# Editing a minibinder against a gamma-butyrobetaine hydroxylase-like domain

The target was a gamma-butyrobetaine hydroxylase-like N-terminal domain-containing protein from Hyphomicrobiales, possibly just one domain of it. Its site spanned helices, strands and loops, mixing hydrophobic patches with arginines and exposed backbone groups.

Target sequence: MGLQPQSTVDGPLFDANDAPEEIVVARGGRDFRMSWTDGSKAETGAEQLRLRCRCAWCTRARADGEFPNAFEDVAIVAIEPFGAHAAHIRFSDGHDRGIFPWTYLRGIATGAAEAAVRPRG

The starting minibinder, 83 residues long: GYRRRLRRLFSASLRERFRAFRELFREMRRAVRRHPRVISLFRIYERAYRRWRRSPSSISSMDLWFYTHQFFEALEDIEREEQ

In silico complex, binder last:
């Protein structure tokens, strides 16, 4: 599930079952690949993750018209678990506020999250 | 503390999220009285909370969750500095 629709009001916000079995960070941190126990795999780039960060600072930057449309040469420098439902991802541009729920990461990596819904901020 | 509460919200129902975010709002307001330096972070939460209450969504819940994390992270830093 790439896009986060409003279809499940009473359900969980994020599904821990979207957590991958394995993560590979390659090409100096530019590539991010995930695999799941059902055999599925997905890949995306660090820039795609950075462009889709939803932390308070990035949300504010988008609302103010100051969010960049590209992050040239950005790379992942660290990934740590954040509970059972999310990863904390740090980037080479110094951005260390990125909490990415696995459901959201899977959506980004499968390409389904790129269907444009304009942010309302 | 708050990190455990935030992790529990990942799987919370909408009703549980209404209760939790309301309780967090009250908690933040009390913290601002003790530590006025976090008032700007509280105002960001407050605006997002009011929008969320009117139209809950997965995206707005995620934003509110992140604003909560930022508030309490900053509060921890301030309290650590005071020791």

Every structure and effect on binding described here came from computation, with nothing measured in the lab. Each candidate was made from the best design so far, and its edits were carried forward only where stated.

## Candidate 1: E73Y

Binder Glu73, on helix 4, formed a salt bridge with target Arg97. With tyrosine there, the candidate was predicted to bind worse. No reliable pose emerged, but losing the charge pair was a plausible cause.

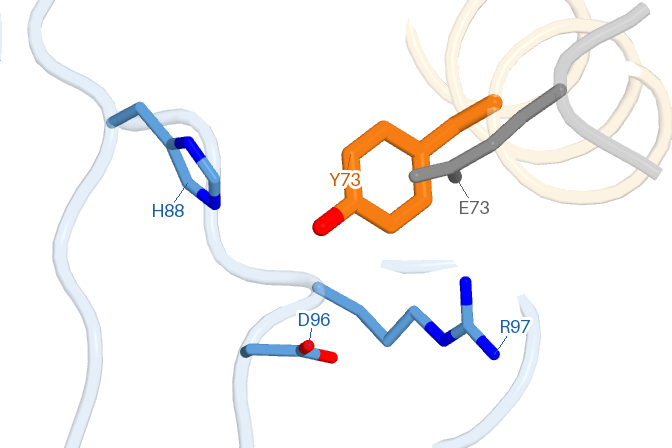
E73Y near target His88, Asp96 and Arg97, with the old side chain gray, the new one orange and target residues blue. Each close-up shows one of several predicted models, with close polar atoms joined by dashes; some don't hold up in repeat predictions, and the text doesn't count them.

## Candidate 2: S61P

Ser61, on the binder's helix 4, lay against target Leu13. Proline was expected to enhance affinity greatly, and the edit was kept. Pro61 touched both Leu13 and Thr8 on the target, and its rigid, nonpolar ring probably suited this loop better than a hydroxyl.

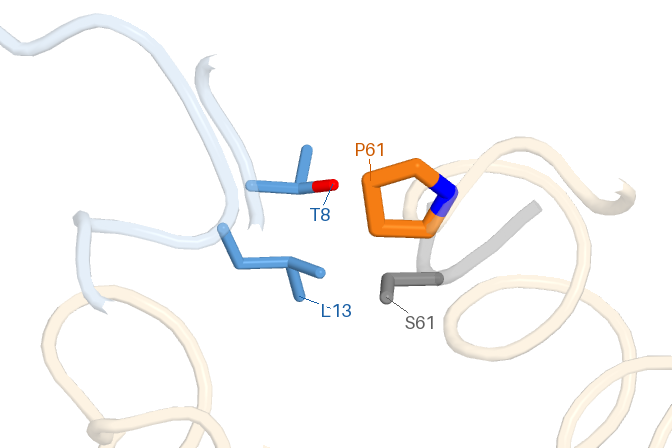
S61P beside target Thr8 and Leu13, with the old binder laid onto the new pose.

## Candidate 3: F10Y

On helix 1, binder Phe10 shared a backbone hydrogen bond with target Leu13 and touched Phe14, His85 and Pro101. Changing it to tyrosine reduced predicted affinity. Tyr10 kept all but the Pro101 contact; perhaps the added hydroxyl made the ring an awkward fit.

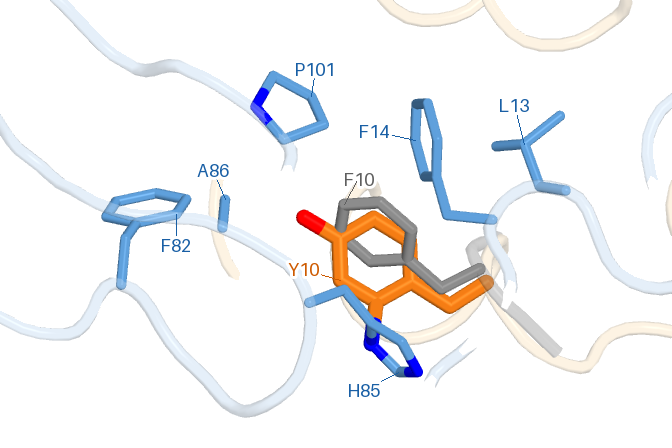
F10Y among target Leu13, Phe14, His85 and Pro101.

## Candidate 4: F10L

The same binder phenylalanine became leucine, and predicted binding hardly moved. Leu10 also lost target Pro101 while keeping the other partners, so that loss alone seemed not to explain the tyrosine result.

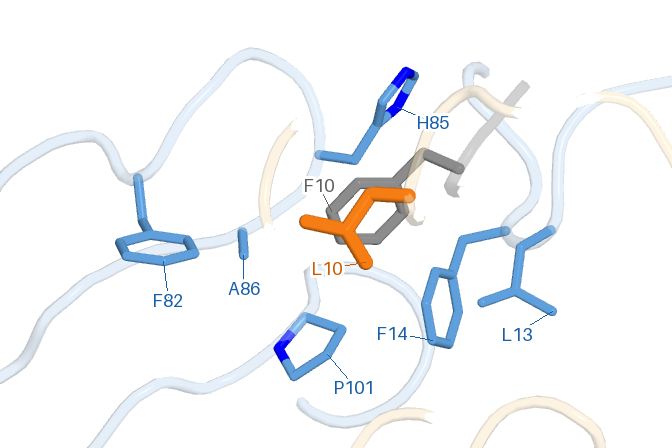
F10L among target Leu13, Phe14, His85 and Pro101.

## Candidate 5: R15E and D77M

Binder Arg15, on helix 2, had no lasting target contact, while Asp77, on helix 4, hydrogen-bonded to target Trp57 and paired with Arg97. Together the edits were expected to reduce affinity. Glu15 stayed unengaged, Met77 merely rested on Trp57, and binder Trp65 lost target Phe82. The missing salt bridge was a likely cost, though neither edit was tested alone.

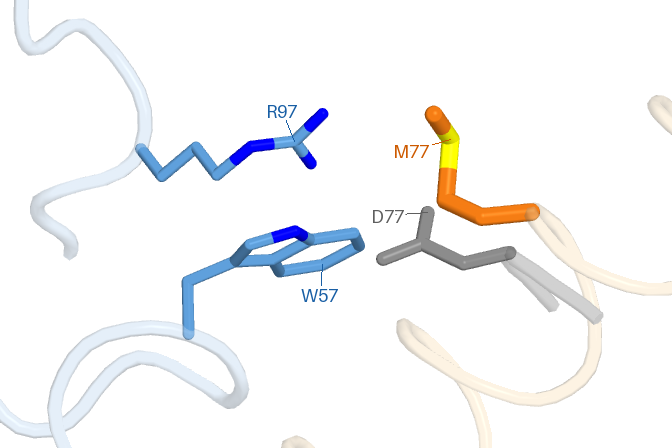
D77M beside target Trp57 and Arg97.

## Candidate 6: R7E

Arg7, on the binder's first helix, leaned on target Phe82. The glutamate version was predicted to bind better and became the best design so far. Glu7 touched target Gly83 and hydrogen-bonded to His85 and the backbone of Ala84, suggesting that this loop welcomed a hydrogen-bond acceptor.

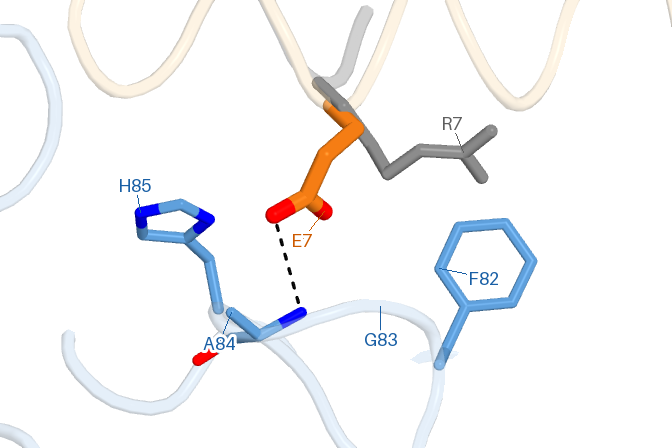
R7E beside target Phe82, Gly83, Ala84 and His85.

## Candidate 7: R17L

From helix 2, binder Arg17 hydrogen-bonded to the target backbone at Val9 and Gly11. Leucine left expected affinity about the same. It settled against target Leu13, possibly trading polar bonds for a hydrophobic contact of similar worth.

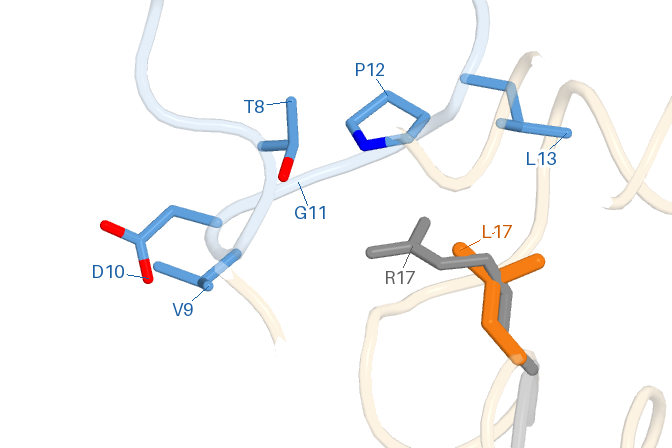
R17L along the target loop from Thr8 to Leu13.

## Candidate 8: W65L and H69W

On helix 4, binder Trp65 touched target Leu13 and Pro101, and binder His69 touched target Ile99. This candidate was predicted to bind far worse. It could not be placed reliably, leaving no contacts to interpret. Removing a broad ring from a hydrophobic patch may have hurt, but either edit could have contributed.

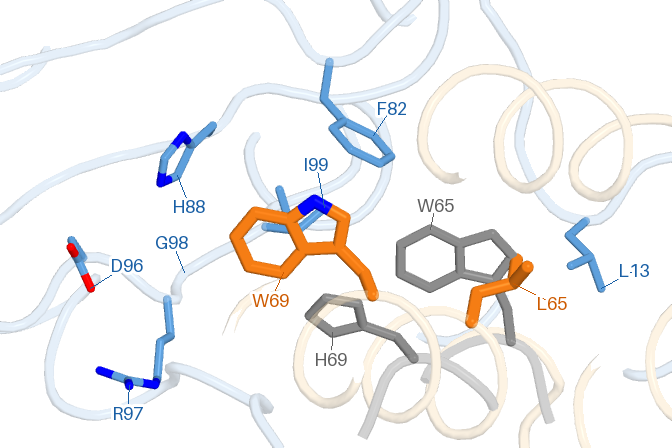
W65L and H69W near target Leu13, Phe82, Arg97 and Ile99.

## Candidate 9: S11G

Binder Ser11, on helix 1, only grazed target Pro12. Glycine made no appreciable difference to predicted binding. The contact remained marginal, so the serine side chain probably contributed little.

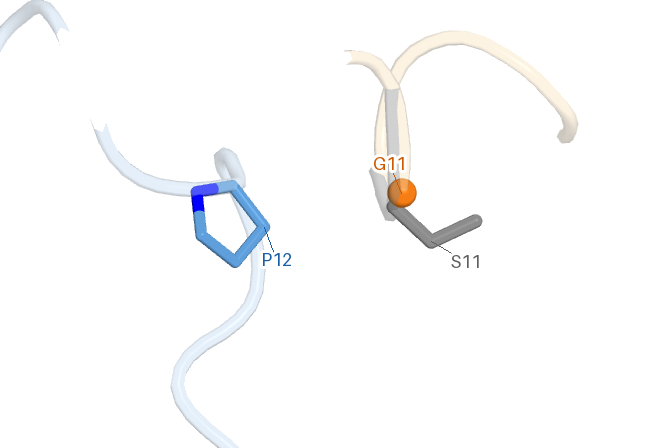
S11G beside target Pro12.

## Candidate 10: P61M, M62L and E73W

Three binder residues on helix 4 changed: Pro61 had touched target Leu13, Met62 had met target Pro101 and Thr103, and Glu73 had engaged target Ala56 and Arg97. Expected affinity fell sharply. No dependable pose was found. Giving up both the proline and a salt bridge could explain the drop, though the three effects were inseparable.

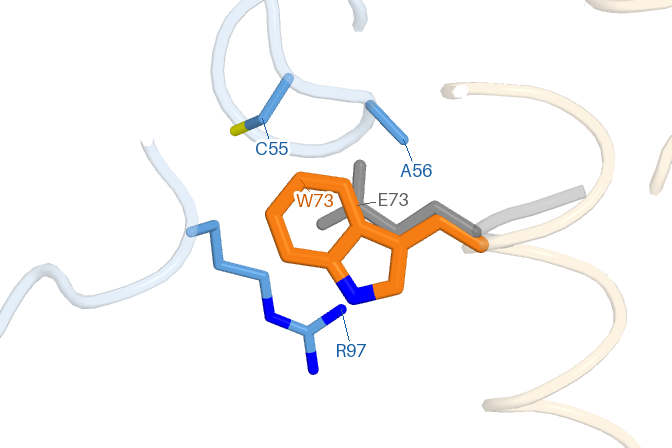
E73W near target Cys55, Ala56 and Arg97, with the candidate laid onto the earlier pose.

## Candidate 11: F10N

Binder Phe10 now made backbone hydrogen bonds with target Leu13 and Phe14, and nestled against both, plus His85 and Pro101. With asparagine, the candidate was predicted to bind about equally well. Asn10 touched target Pro12 and Phe14 and still bonded to that backbone, which may have mattered more than having a ring.

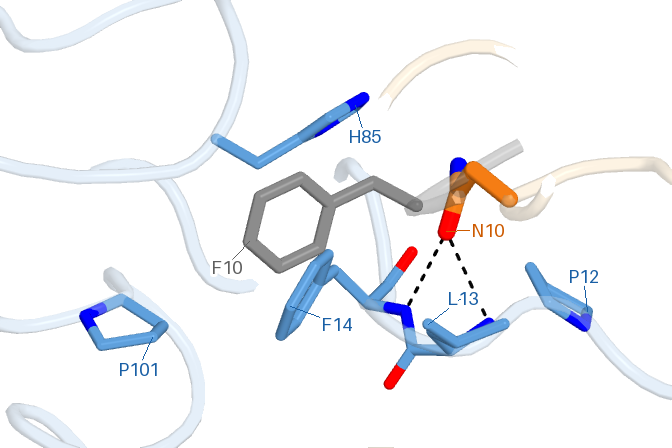
F10N among target Pro12, Leu13, Phe14, His85 and Pro101.

## Candidate 12: F10M, A12F and E73Y

Binder Phe10 held the contacts just described, loop residue Ala12 skimmed target Gly11 through Leu13, and binder Glu73 engaged target Ala56 and Arg97. The combination was expected to reduce affinity greatly. Met10 kept the backbone bonds and Phe12 remained peripheral, but Tyr73 had no stable partner and binder Glu7 lost its hydrogen bonds. Since E73Y had been unfavorable alone, it was the leading suspect.

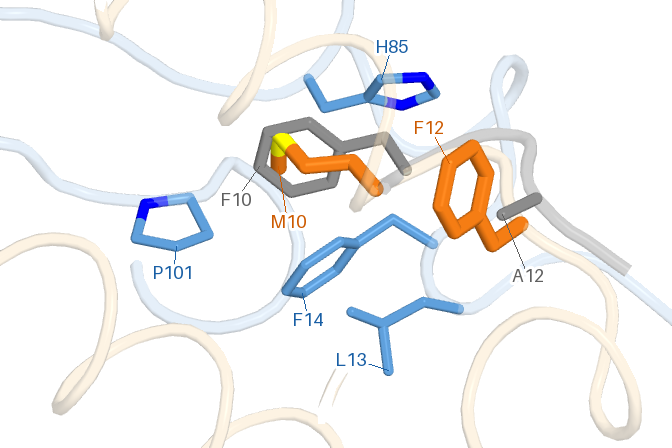
F10M and A12F near target Leu13, Phe14, His85 and Pro101.

## Candidate 13: Q70K

Binder Gln70, on helix 4, hydrogen-bonded to target Thr59 and the backbone of Arg54, also touching Cys55 and Ala56. Lysine made predicted binding far worse. The pose was unresolved, but a positive charge probably fitted poorly in a snug polar spot beside an arginine.

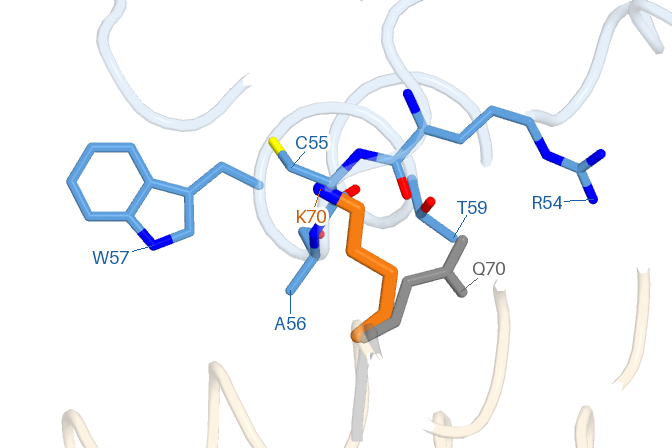
Q70K near target Arg54, Ala56 and Thr59, with the candidate laid onto the earlier pose.

## Candidate 14: R3E and E73R

Binder Arg3, on helix 1, rested on target Phe82, and binder Glu73 paired with target Arg97. Reversing both charges brought a large drop in expected affinity. Glu3 still touched Phe82, but Arg73 sat close to Arg97, so repulsion had likely replaced attraction. A contribution from R3E could not be excluded.

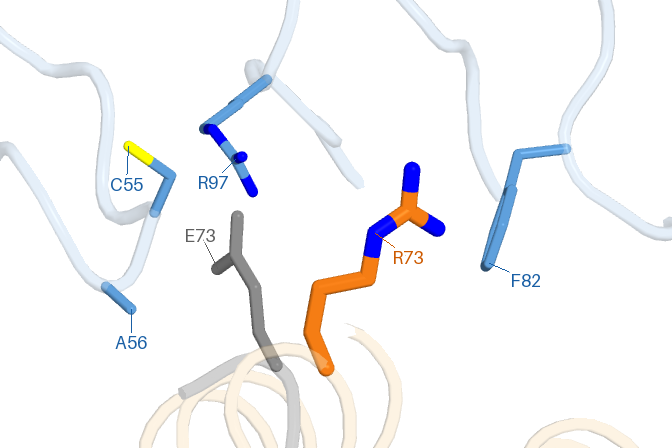
E73R near target Cys55, Ala56, Phe82 and Arg97.

## Candidate 15: S11H and R17E

Binder Ser11 brushed target Pro12, while binder Arg17 bonded to the target backbone at Val9 and Gly11. The edited design was predicted to bind worse. His11 gained a hydrogen bond to target His85, but Glu17 made neither of arginine's bonds, and binder Phe10 lost its backbone bond to target Leu13. A looser hold on that loop may have outweighed the gain.

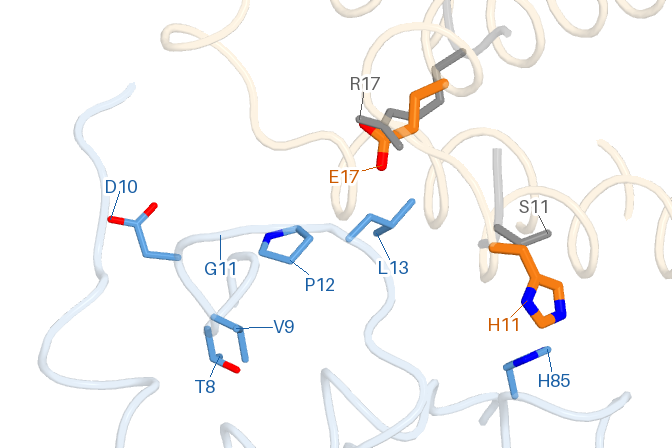
S11H and R17E near target His85 and the loop from Thr8 to Leu13.

## Candidate 16: H69W and F71M

On helix 4, binder His69 touched target Ile99, while binder Phe71 had no consistent partner. These edits were expected to enhance affinity, and both were kept. Trp69 spanned target Phe82 and Ile99, Met71 stayed off the interface, and binder Glu7 lost its hydrogen bonds. Wider hydrophobic coverage was the likeliest benefit, though it was not isolated. The result also cast suspicion on W65L in candidate 8.

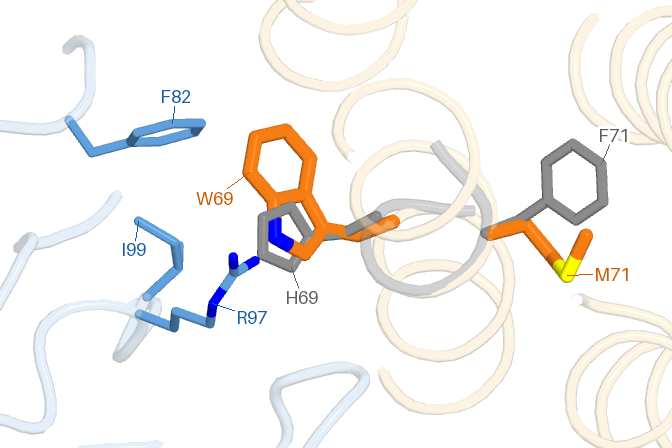
H69W and F71M with target Phe82, Arg97 and Ile99.

## Candidate 17: F42Y, M62I and Q70N

Binder Phe42, on helix 3, made no persistent contact. Binder Met62 touched target Pro101 and Thr103, and binder Gln70 bonded to target Thr59 and the Arg54 backbone. The candidate was predicted to bind better, and all three edits were kept. Tyr42 remained unengaged, Ile62 met target Phe14, Pro101 and Tyr104, and the shorter Asn70 preserved both hydrogen bonds. Isoleucine's fit among the rings may have helped, but no single edit could be credited.

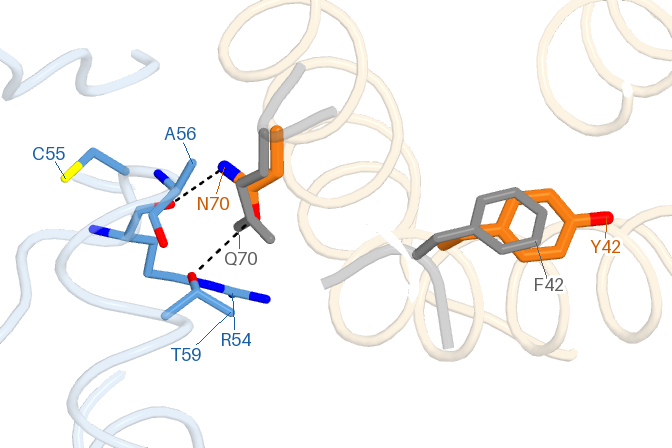
Q70N and F42Y with target Arg54, Cys55, Ala56 and Thr59.

## The final design

Candidate 17 was the best overall. Carrying R7E, F42Y, S61P, M62I, H69W, Q70N and F71M, it was predicted to bind far better than the start, with a confidently modelled interface.

Final sequence: GYRRRLERLFSASLRERFRAFRELFREMRRAVRRHPRVISLYRIYERAYRRWRRSPSSISPIDLWFYTWNMFEALEDIEREEQ

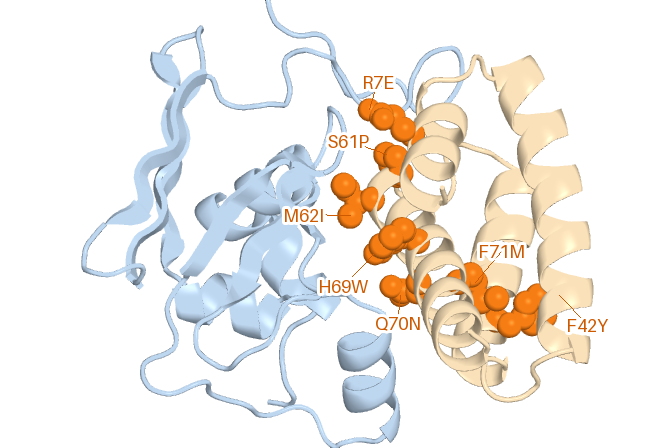
The final complex, with the target pale blue, the binder pale orange and side chains that differ from the start as orange spheres.

## What this target wants from a binder

The predictions favored an interface carried mainly by helix 4. Its nonpolar face placed Pro61 against target Leu13, while Ile62 and the aromatic Trp65, Phe66 and Trp69 covered target Phe14, Phe82, Ile99, Pro101 and Tyr104. Beside that patch, they favored a neutral amide at binder position 70 and acids at 73 and 77, facing target Arg97. Binder Asp63 similarly paired with target Arg54, though it was never varied.

On helix 1, glutamate was preferred to arginine at position 7. Position 10, which bonded to the target backbone, accepted phenylalanine, leucine or asparagine.

The predictions argued against tyrosine at binder positions 10 and 73 and lysine at 70. Less certainly, because the edits came in groups, they also argued against shrinking Trp65, replacing Asp77 with a nonpolar residue, or pointing a positive charge at target Arg97.